# Reading a nanobody interface on an AraC/XylS-type domain

A tyrosine stands where a helix gives way to an acidic loop on the target, an HTH araC/xylS-type domain-containing protein from Prolixibacteraceae. The binder is a nanobody. All structures and effects here come from computation, not experiment.

Target: MNKLGIHDMTVELGKIEIMGELSEKKLQMFDAALRNAGLELIRDKKMQHIEKIKAAIYELVYLEDDLPKPNNSDYISKKVSLSYTYINTVFSEMLGTTIEKYIIEQRIERVKELLAYTELSLTDMAFKLHFSSVAHLSSQFKKLTGVNPSFYQKLRNRGKVKP

Starting nanobody: DVQLQASGGGSVQAGGSLRLSCVASQNSVGFAPMGWYRQVPGSQRERVALIARDFITYAGSVEGRFTISRDNAKNSIYLQMNNLKPEDSAVYYCRANLAKSYWGQGTQVTVSS

Backbone model:
């Protein structure tokens, strides 16, 4: 009776809804076994692209004071040798966020570091990190951290000076 | 101001290895983005490797051959250079990016064919 073998391997896939969740798991296992090399290769390639895209973004955020004001899409596309349309698609698919949001998030992390370790003004930080204005930096900072940069710095300074 | 001291350069034959070190004068650079750059006389300084938080990037010409690392306890970054080629010959500089860029003096790497 082939029923037990099919139940063990083929019904784990979630593609036979008539058979229920246990049947879905077994079908998923069968599909994984048949497609493993192809799907694994595709995921590995997409993850390799994601790591290169992240690396290019970190170069933009952490090297921008040494570079001309770069167009983000041109820089990333050239660095990873992929179209920006594909880059956006893979990034959103794999990470659930946009490249533009991710860049701003990394710039805000950089602002936190500069607040902690330097005496740069917010005006200088906005220029260094290519925010359009101090207001833009402060708005994005508050959106991501819940407080404006000046208040954030006060909270960190109080924590550092506690006995 | 932060002072950076680069060392470990020298002469090697092609295919050889070298390890560069860069020591910072202050602990605060342990959180700073840091990197290695190189320059051939008459050319612009080029990026070789960057380490920032938990991210590392390399120039395409050295990817797979060079490895950057950071030891915060020693306020240092390193560049392990394997399978060296004559075109890797340059003065290598370390950089720390805080309020501004701080640069080391440089260390000469010479790779003979």
């Amino acid at each position: 009776m082939n029923k037990l073998g099919i139940h063990d391997m083929t019904v784990e896939l979630g593609k036979i809804e008539i058979m229920g969740e246990l049947s879905e798991k077994k079908l998923q296992m069968f599909d994984a076994a048949l497609r493993n090399a192809g799907l694994e290769l595709i995921r590995d390639k997409k993850m390799q692209h994601i790591e290169k895209i992240k690396a290019a973004i970190y170069e933009l955020v952490y090297l921008e004071d040494d570079l001309p004001k770069p167009n983000n899409s041109d820089y990333i596309s050239k660095k990873v040798s992929l179209s920006y349309t594909y880059i956006n698609t893979v990034f959103s698919e794999m990470l659930g966020t946009t490249i533009e949001k991710y860049i701003i998030e990394q710039r805000i992390e950089r602002v936190k570091e500069l607040l902690a370790y330097t005496e740069l003004s917010l005006t200088d930080m906005a220029f260094k990190l290519h925010f359009s204005s101090v207001a833009h930096l402060s708005s994005q900072f508050k959106k991501l951290t819940g407080v404006n940069p000046s208040f954030y710095q006060k909270l960190r300074n109080r924590g550092k000076v506690k006995p | 101001d932060v002072q950076l001291q680069a060392s470990g350069g020298g002469s090697v034959q092609a295919g050889g290895s070298l390890r560069l070190s860069c020591v910072a004068s202050q602990n605060s650079v342990g959180f700073a983005p840091m990197g290695w750059y190189r320059q051939v006389p008459g050319s612009q300084r080029e990026r070789v490797a960057l380490i920032a938080r938990d991210f590392i990037t390399y120039a395409g010409s050295v990817e797979g051959r060079f490895t950057i690392s950071r030891d915060n306890a020693k306020n240092s970054i390193y560049l392990q250079m394997n399978n060296l080629k004559p075109e890797d010959s340059a003065v290598y500089y370390c950089r720390a990016n805080l309020a501004k860029s701080y640069w080391g003096q440089g260390t000469q790497v010479t790779v003979s064919s």

Numbering runs sequentially along each chain, not by an antibody scheme. That tyrosine is target Y62, and the loop includes E64, D65 and D66. Every change is in the nanobody, and each mutant is built on and compared with the best design so far.

## 1. P33→Q + R53→Y

This mutant is predicted to bind far worse. P33 in CDR1 originally rests against target Y62 and R110, while R53 in CDR2 hydrogen-bonds to target Y58, Y62 and Q106 and pairs with E109. The mutant finds no reliable placement; losing either proline's rigidity or arginine's charge could be responsible.

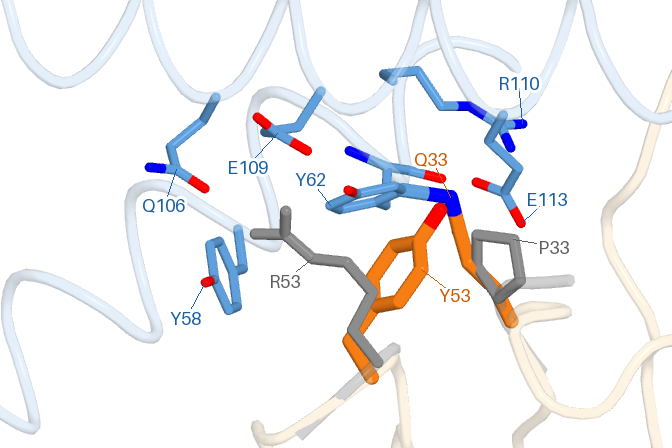
R53→Y and P33→Q near target Y58, Y62, E109 and R110, with old side chains gray, new ones orange and target residues blue. Each close-up shows one of several predicted models, with close polar atoms joined by dashes; some don't hold up in repeat predictions, and the text doesn't count them.

## 2. V29→I + L50→A

Predicted affinity rises, and both changes are kept. CDR1 position 29 makes no lasting contact either way, and the smaller A50 in CDR2 still meets target L63. Binder R53 gains a salt bridge to target E113 while some other contacts lapse, so the interface may be settling differently.

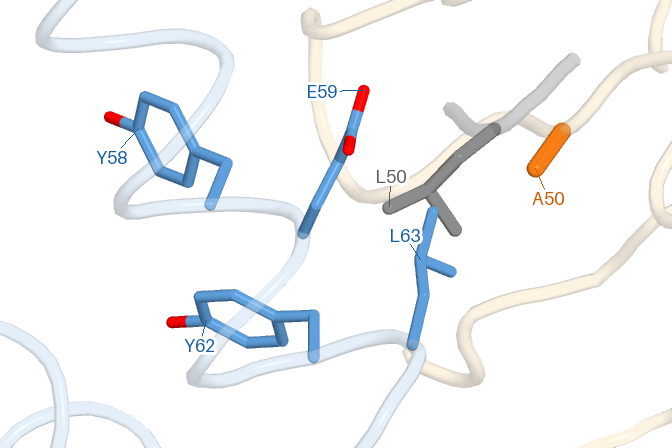
L50→A beside target Y62 and L63.

## 3. F31→Y + F55→Y

Predicted binding is essentially unchanged, so neither is kept. In CDR1, F31 lies against target E113 and Y117, whereas Y31 only grazes E113. In CDR2, Y55 retains target Y58 but loses A55 and E59. A new contact between binder L98 and target T118 may compensate.

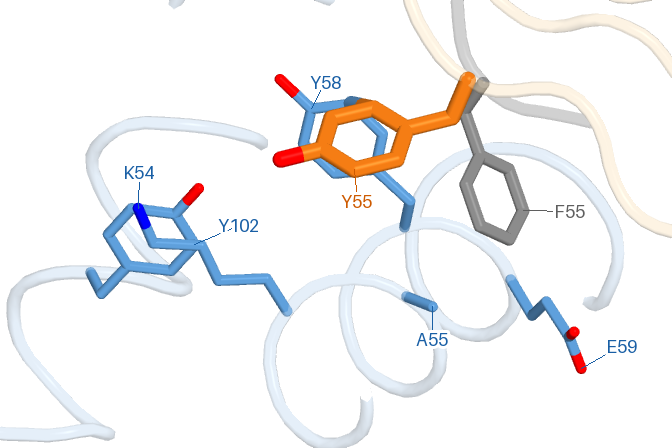
F55→Y near target A55, Y58 and E59.

## 4. R53→F + T57→M + R95→K + N97→H

The predicted effect is strongly negative. K95 in CDR3 preserves the salt bridges to target D65 and D66, but F53 cannot form one with E113, and M57 in CDR2 loses the hydrogen bond to E59. H97 in CDR3 drops hydrogen bonds to target D65, K128 and the Y62 backbone. These polar losses together plausibly explain the decline.

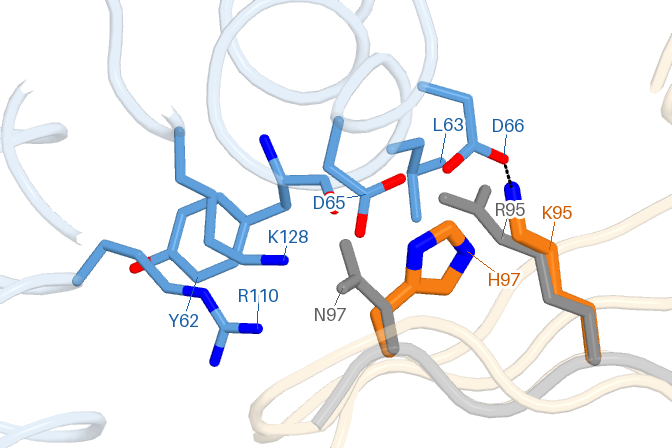
N97→H and R95→K near target Y62, D65, D66 and K128.

## 5. F31→Y + R95→H

The computed effect is about neutral, and the pair is set aside. Y31 again only skims target E113. H95 gives up arginine's salt bridges to target D65 and D66, while binder S101 gains a hydrogen bond to D65. Those bridges appear dispensable.

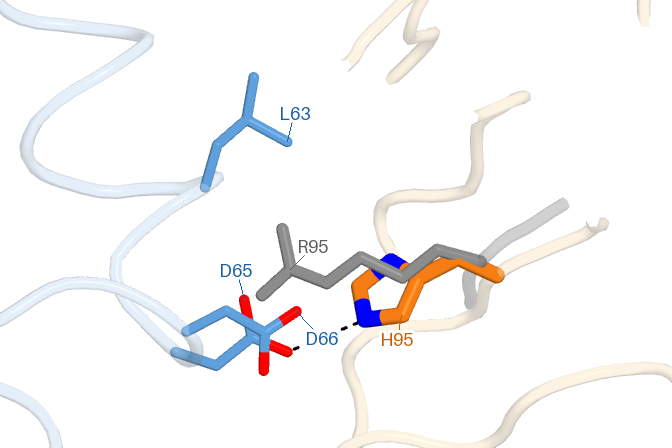
R95→H beside target L63, D65 and D66.

## 6. L98→Y + K100→R

Predicted affinity holds level, and neither CDR3 change is adopted. L98's backbone hydrogen bond to target K128 gives way to glancing contacts from Y98 with R110, L114, T118 and K128. Position 100 remains marginal with either basic residue.

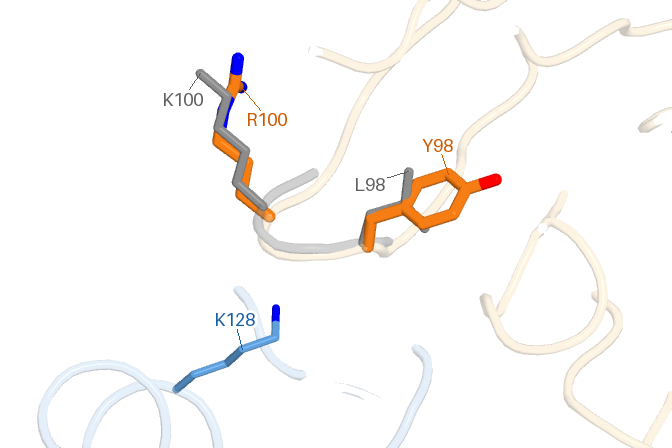
L98→Y and K100→R near target K128.

## 7. P33→D + A50→Y + F55→E + R95→Y

Together these are predicted to impair binding severely, leaving no trustworthy arrangement. Acids replace nonpolar residues that touched target Y62 and Y58, and a bulky ring replaces alanine beside L63. Burying charge and crowding are both possible causes.

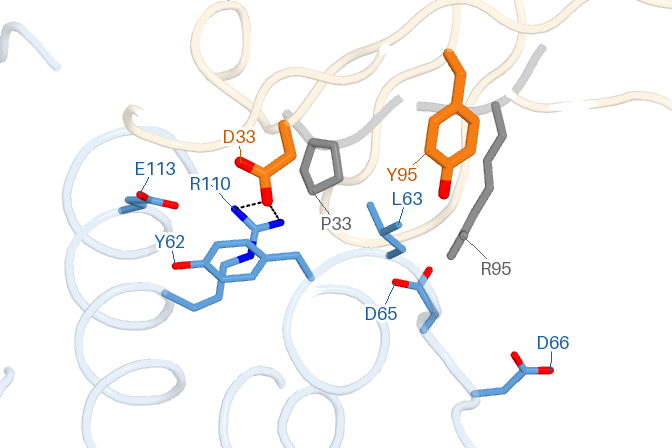
P33→D and R95→Y near target Y62, D65, D66 and R110.

## 8. F31→Y + L98→A

This pair is computed to be favorable and is carried forward. Y31 keeps target Y117 but leaves E113, and A98 retains the backbone hydrogen bond to target K128, which needs no large side chain. Earlier Y31 mutants were neutral, hinting that A98 helps, but the contacts do not explain the gain.

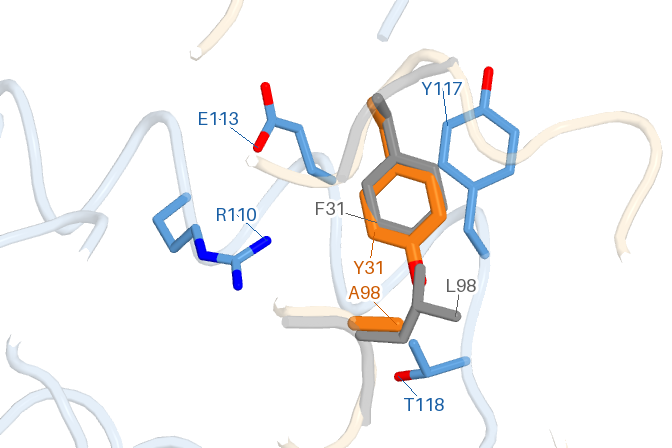
F31→Y and L98→A near target E113, Y117 and T118.

## 9. S28→G + A52→P + N97→G + A99→E

Predicted affinity falls sharply, and the complex cannot be modelled with confidence. S28 in CDR1 had touched target Y117, and A52 in CDR2 had touched Y62. Glycine removes N97's hydrogen-bonding amide, while glutamate brings charge to A99's CDR3 contact with target T118 and L120. No single cause can be assigned.

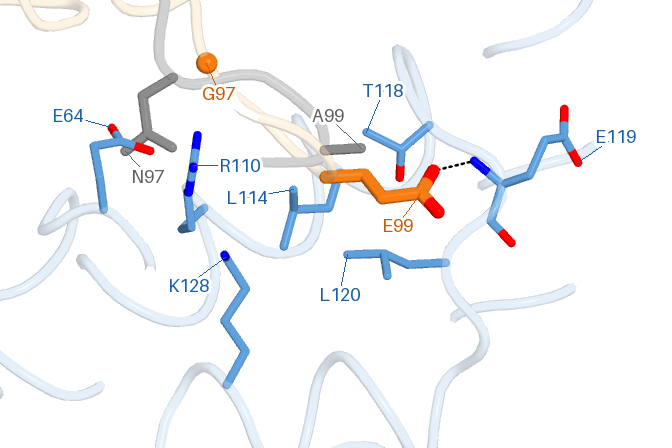
A99→E and N97→G near target R110, T118, L120 and K128.

## 10. S28→G + T57→N + R95→H + K100→G

The mutant is predicted to bind better and becomes the best design so far. G28 releases target Y117, and G100 stays peripheral. N57 keeps the hydrogen bond to target E59 and adds contact with L63, while H95 rests against D65 without a salt bridge. Framework Y37 and R45 now reach target L67, so broader coverage of the loop may underlie the gain.

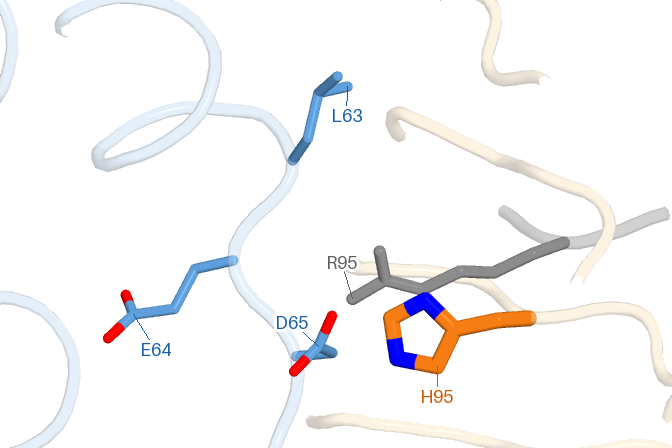
R95→H beside target L63, E64 and D65.

## 11. Y31→R + A52→G + R53→K + F55→K

The predicted effect is negative, and large. R31 only brushes target Y117, K53 loses the E113 salt bridge, and K55 retains Y58 but not A55 or L63. G52 hydrogen-bonds to target Y58 through its backbone. The nanobody shifts and its Y37 leaves the loop, suggesting that flexible cations substitute poorly for the rings.

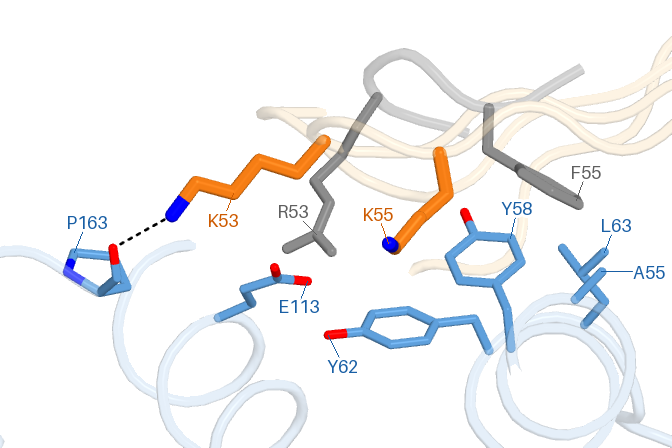
F55→K and R53→K near target Y58, L63 and E113.

## 12. Y31→A + F55→Y

Predicted affinity falls, so the pair is dropped. A31 still touches target Y117 but loses T118. Y55 keeps phenylalanine's contacts and adds a hydrogen bond to target E59. Since Y55 appeared in a neutral mutant earlier, the lost ring at 31 is the likelier cause.

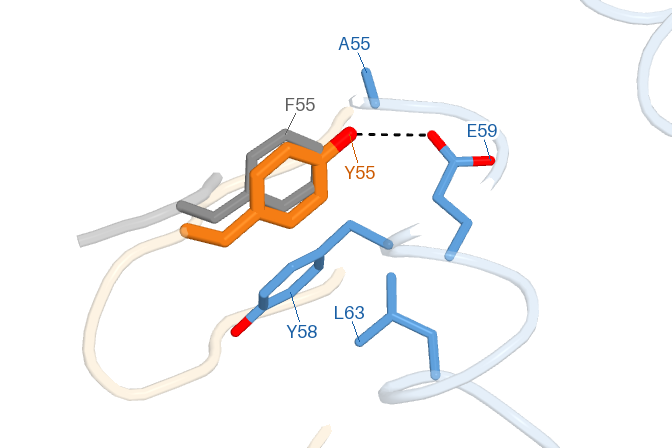
F55→Y among target A55, Y58, E59 and L63.

## 13. N57→D + A99→V

These changes are computed to be highly unfavorable, with no dependable docking. Aspartate puts negative charge where N57 hydrogen-bonded to target E59, inviting repulsion. Branched valine may also crowd target T118 and L120, where alanine fitted.

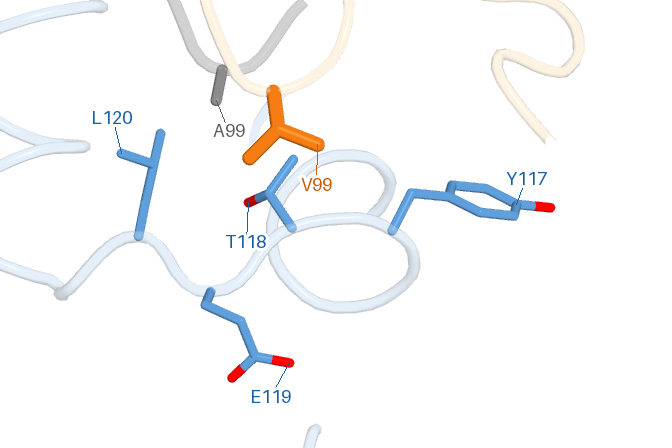
A99→V, laid onto the earlier design's pose, near target T118 and L120.

## 14. F55→Y + N97→Y

Binding is predicted to be much worse, and no convincing complex emerges. F55 had lain against target A55, Y58 and L63, and N97 had linked Y62, R110 and K128 through hydrogen bonds. Y55 mutants have docked before, so suspicion falls on a ring too large for asparagine's place.

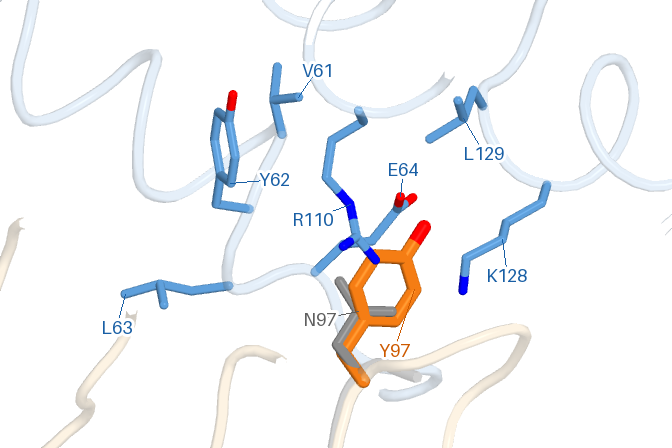
N97→Y, laid onto the earlier design's pose, near target Y62, R110 and K128.

## 15. A99→Y + S101→F

Predicted affinity drops steeply. Y99 still meets target T118 and L120, but F101 in CDR3 trades serine's hydrogen bond to D66 for contact along the acidic loop. Binder Y31 loses target Y117 and T118, and N97 loses its bond to Y62, as though the added bulk displaces them.

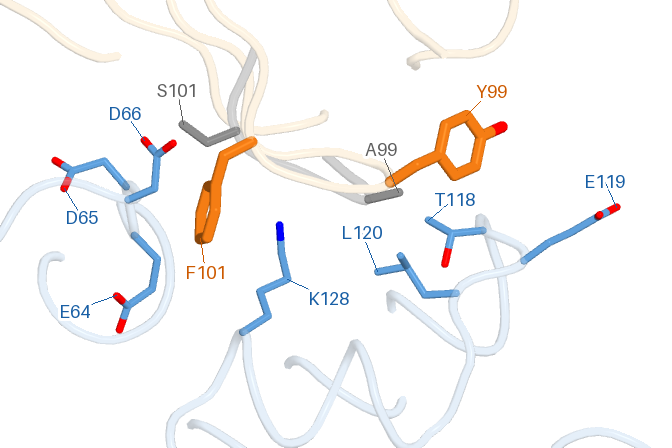
S101→F and A99→Y near target D65, D66, T118 and L120.

## 16. F55→D + N57→H

The pair is predicted to impair binding greatly, leaving the placement uncertain. Aspartate removes the ring lying against target A55, Y58 and L63 and brings an acid near E59. Histidine may also fail to reproduce N57's hydrogen bond to target E59.

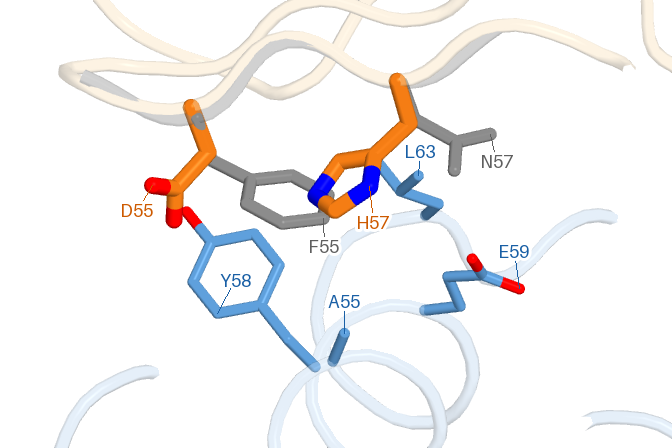
F55→D and N57→H, laid onto the earlier design's pose, near target Y58, E59 and L63.

## 17. Y31→I + F55→L + G100→L + S101→G

This mutant is predicted to bind much worse. I31 holds only target Y117 and L55 only Y58, so these aliphatic residues seem to cover less than the rings did. L100 makes no lasting contact, and G101 loses the hydrogen bond to target D66.

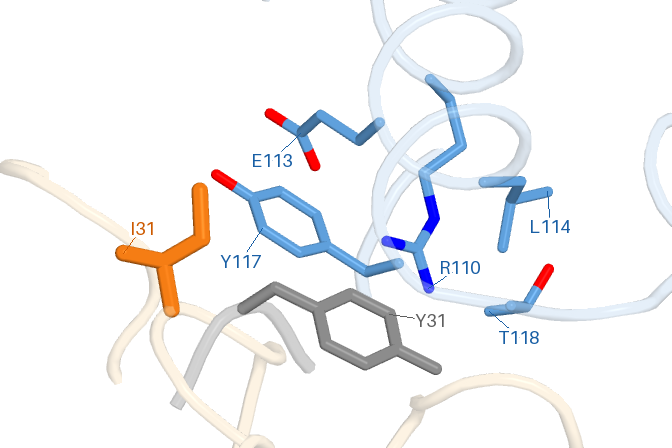
Y31→I near target Y117 and T118.

## What the target asks of a binder

Mutant 10 is the overall best, with a confidently modelled interface and far better predicted binding than the start. It carries S28→G + V29→I + F31→Y + L50→A + T57→N + R95→H + L98→A + K100→G.

Final nanobody: DVQLQASGGGSVQAGGSLRLSCVASQNGIGYAPMGWYRQVPGSQRERVAAIARDFINYAGSVEGRFTISRDNAKNSIYLQMNNLKPEDSAVYYCHANAAGSYWGQGTQVTVSS

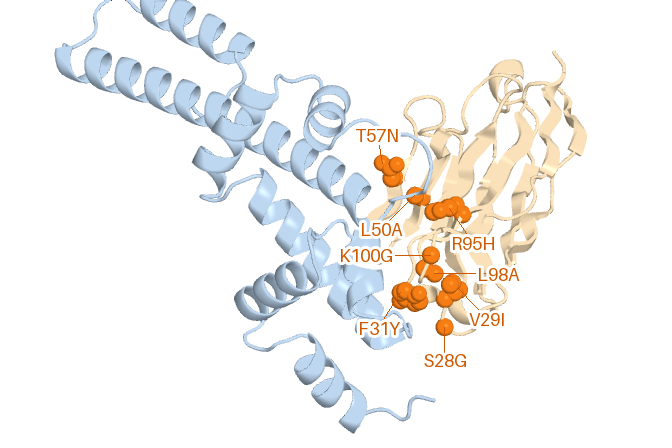
The final complex, with the target pale blue, the binder pale orange and side chains that differ from the start as orange spheres.

Because changes always came in groups, preferences at single positions remain inferences. The predictions favor aromatic residues at binder 31, against target Y117 and T118, and at 55, against target A55, Y58 and L63. They favor compact residues at binder 50, 52, 98 and 99, and P33 beside target Y62.

The favored polar contacts are binder N97 with target Y62, R110 and K128, binder R53 with target E113, and a neutral hydrogen-bonding residue at 57 facing target E59. Binder S101 and framework W103 bond to target D66, while framework Y37 and R47 engage D65. Despite that loop's acidity, histidine suffices at binder 95.

The predictions argue against combinations that place acids near target E59, add bulk at binder 97, 99 or 101, remove the rings at 31 and 55, or replace binder R53 or N97.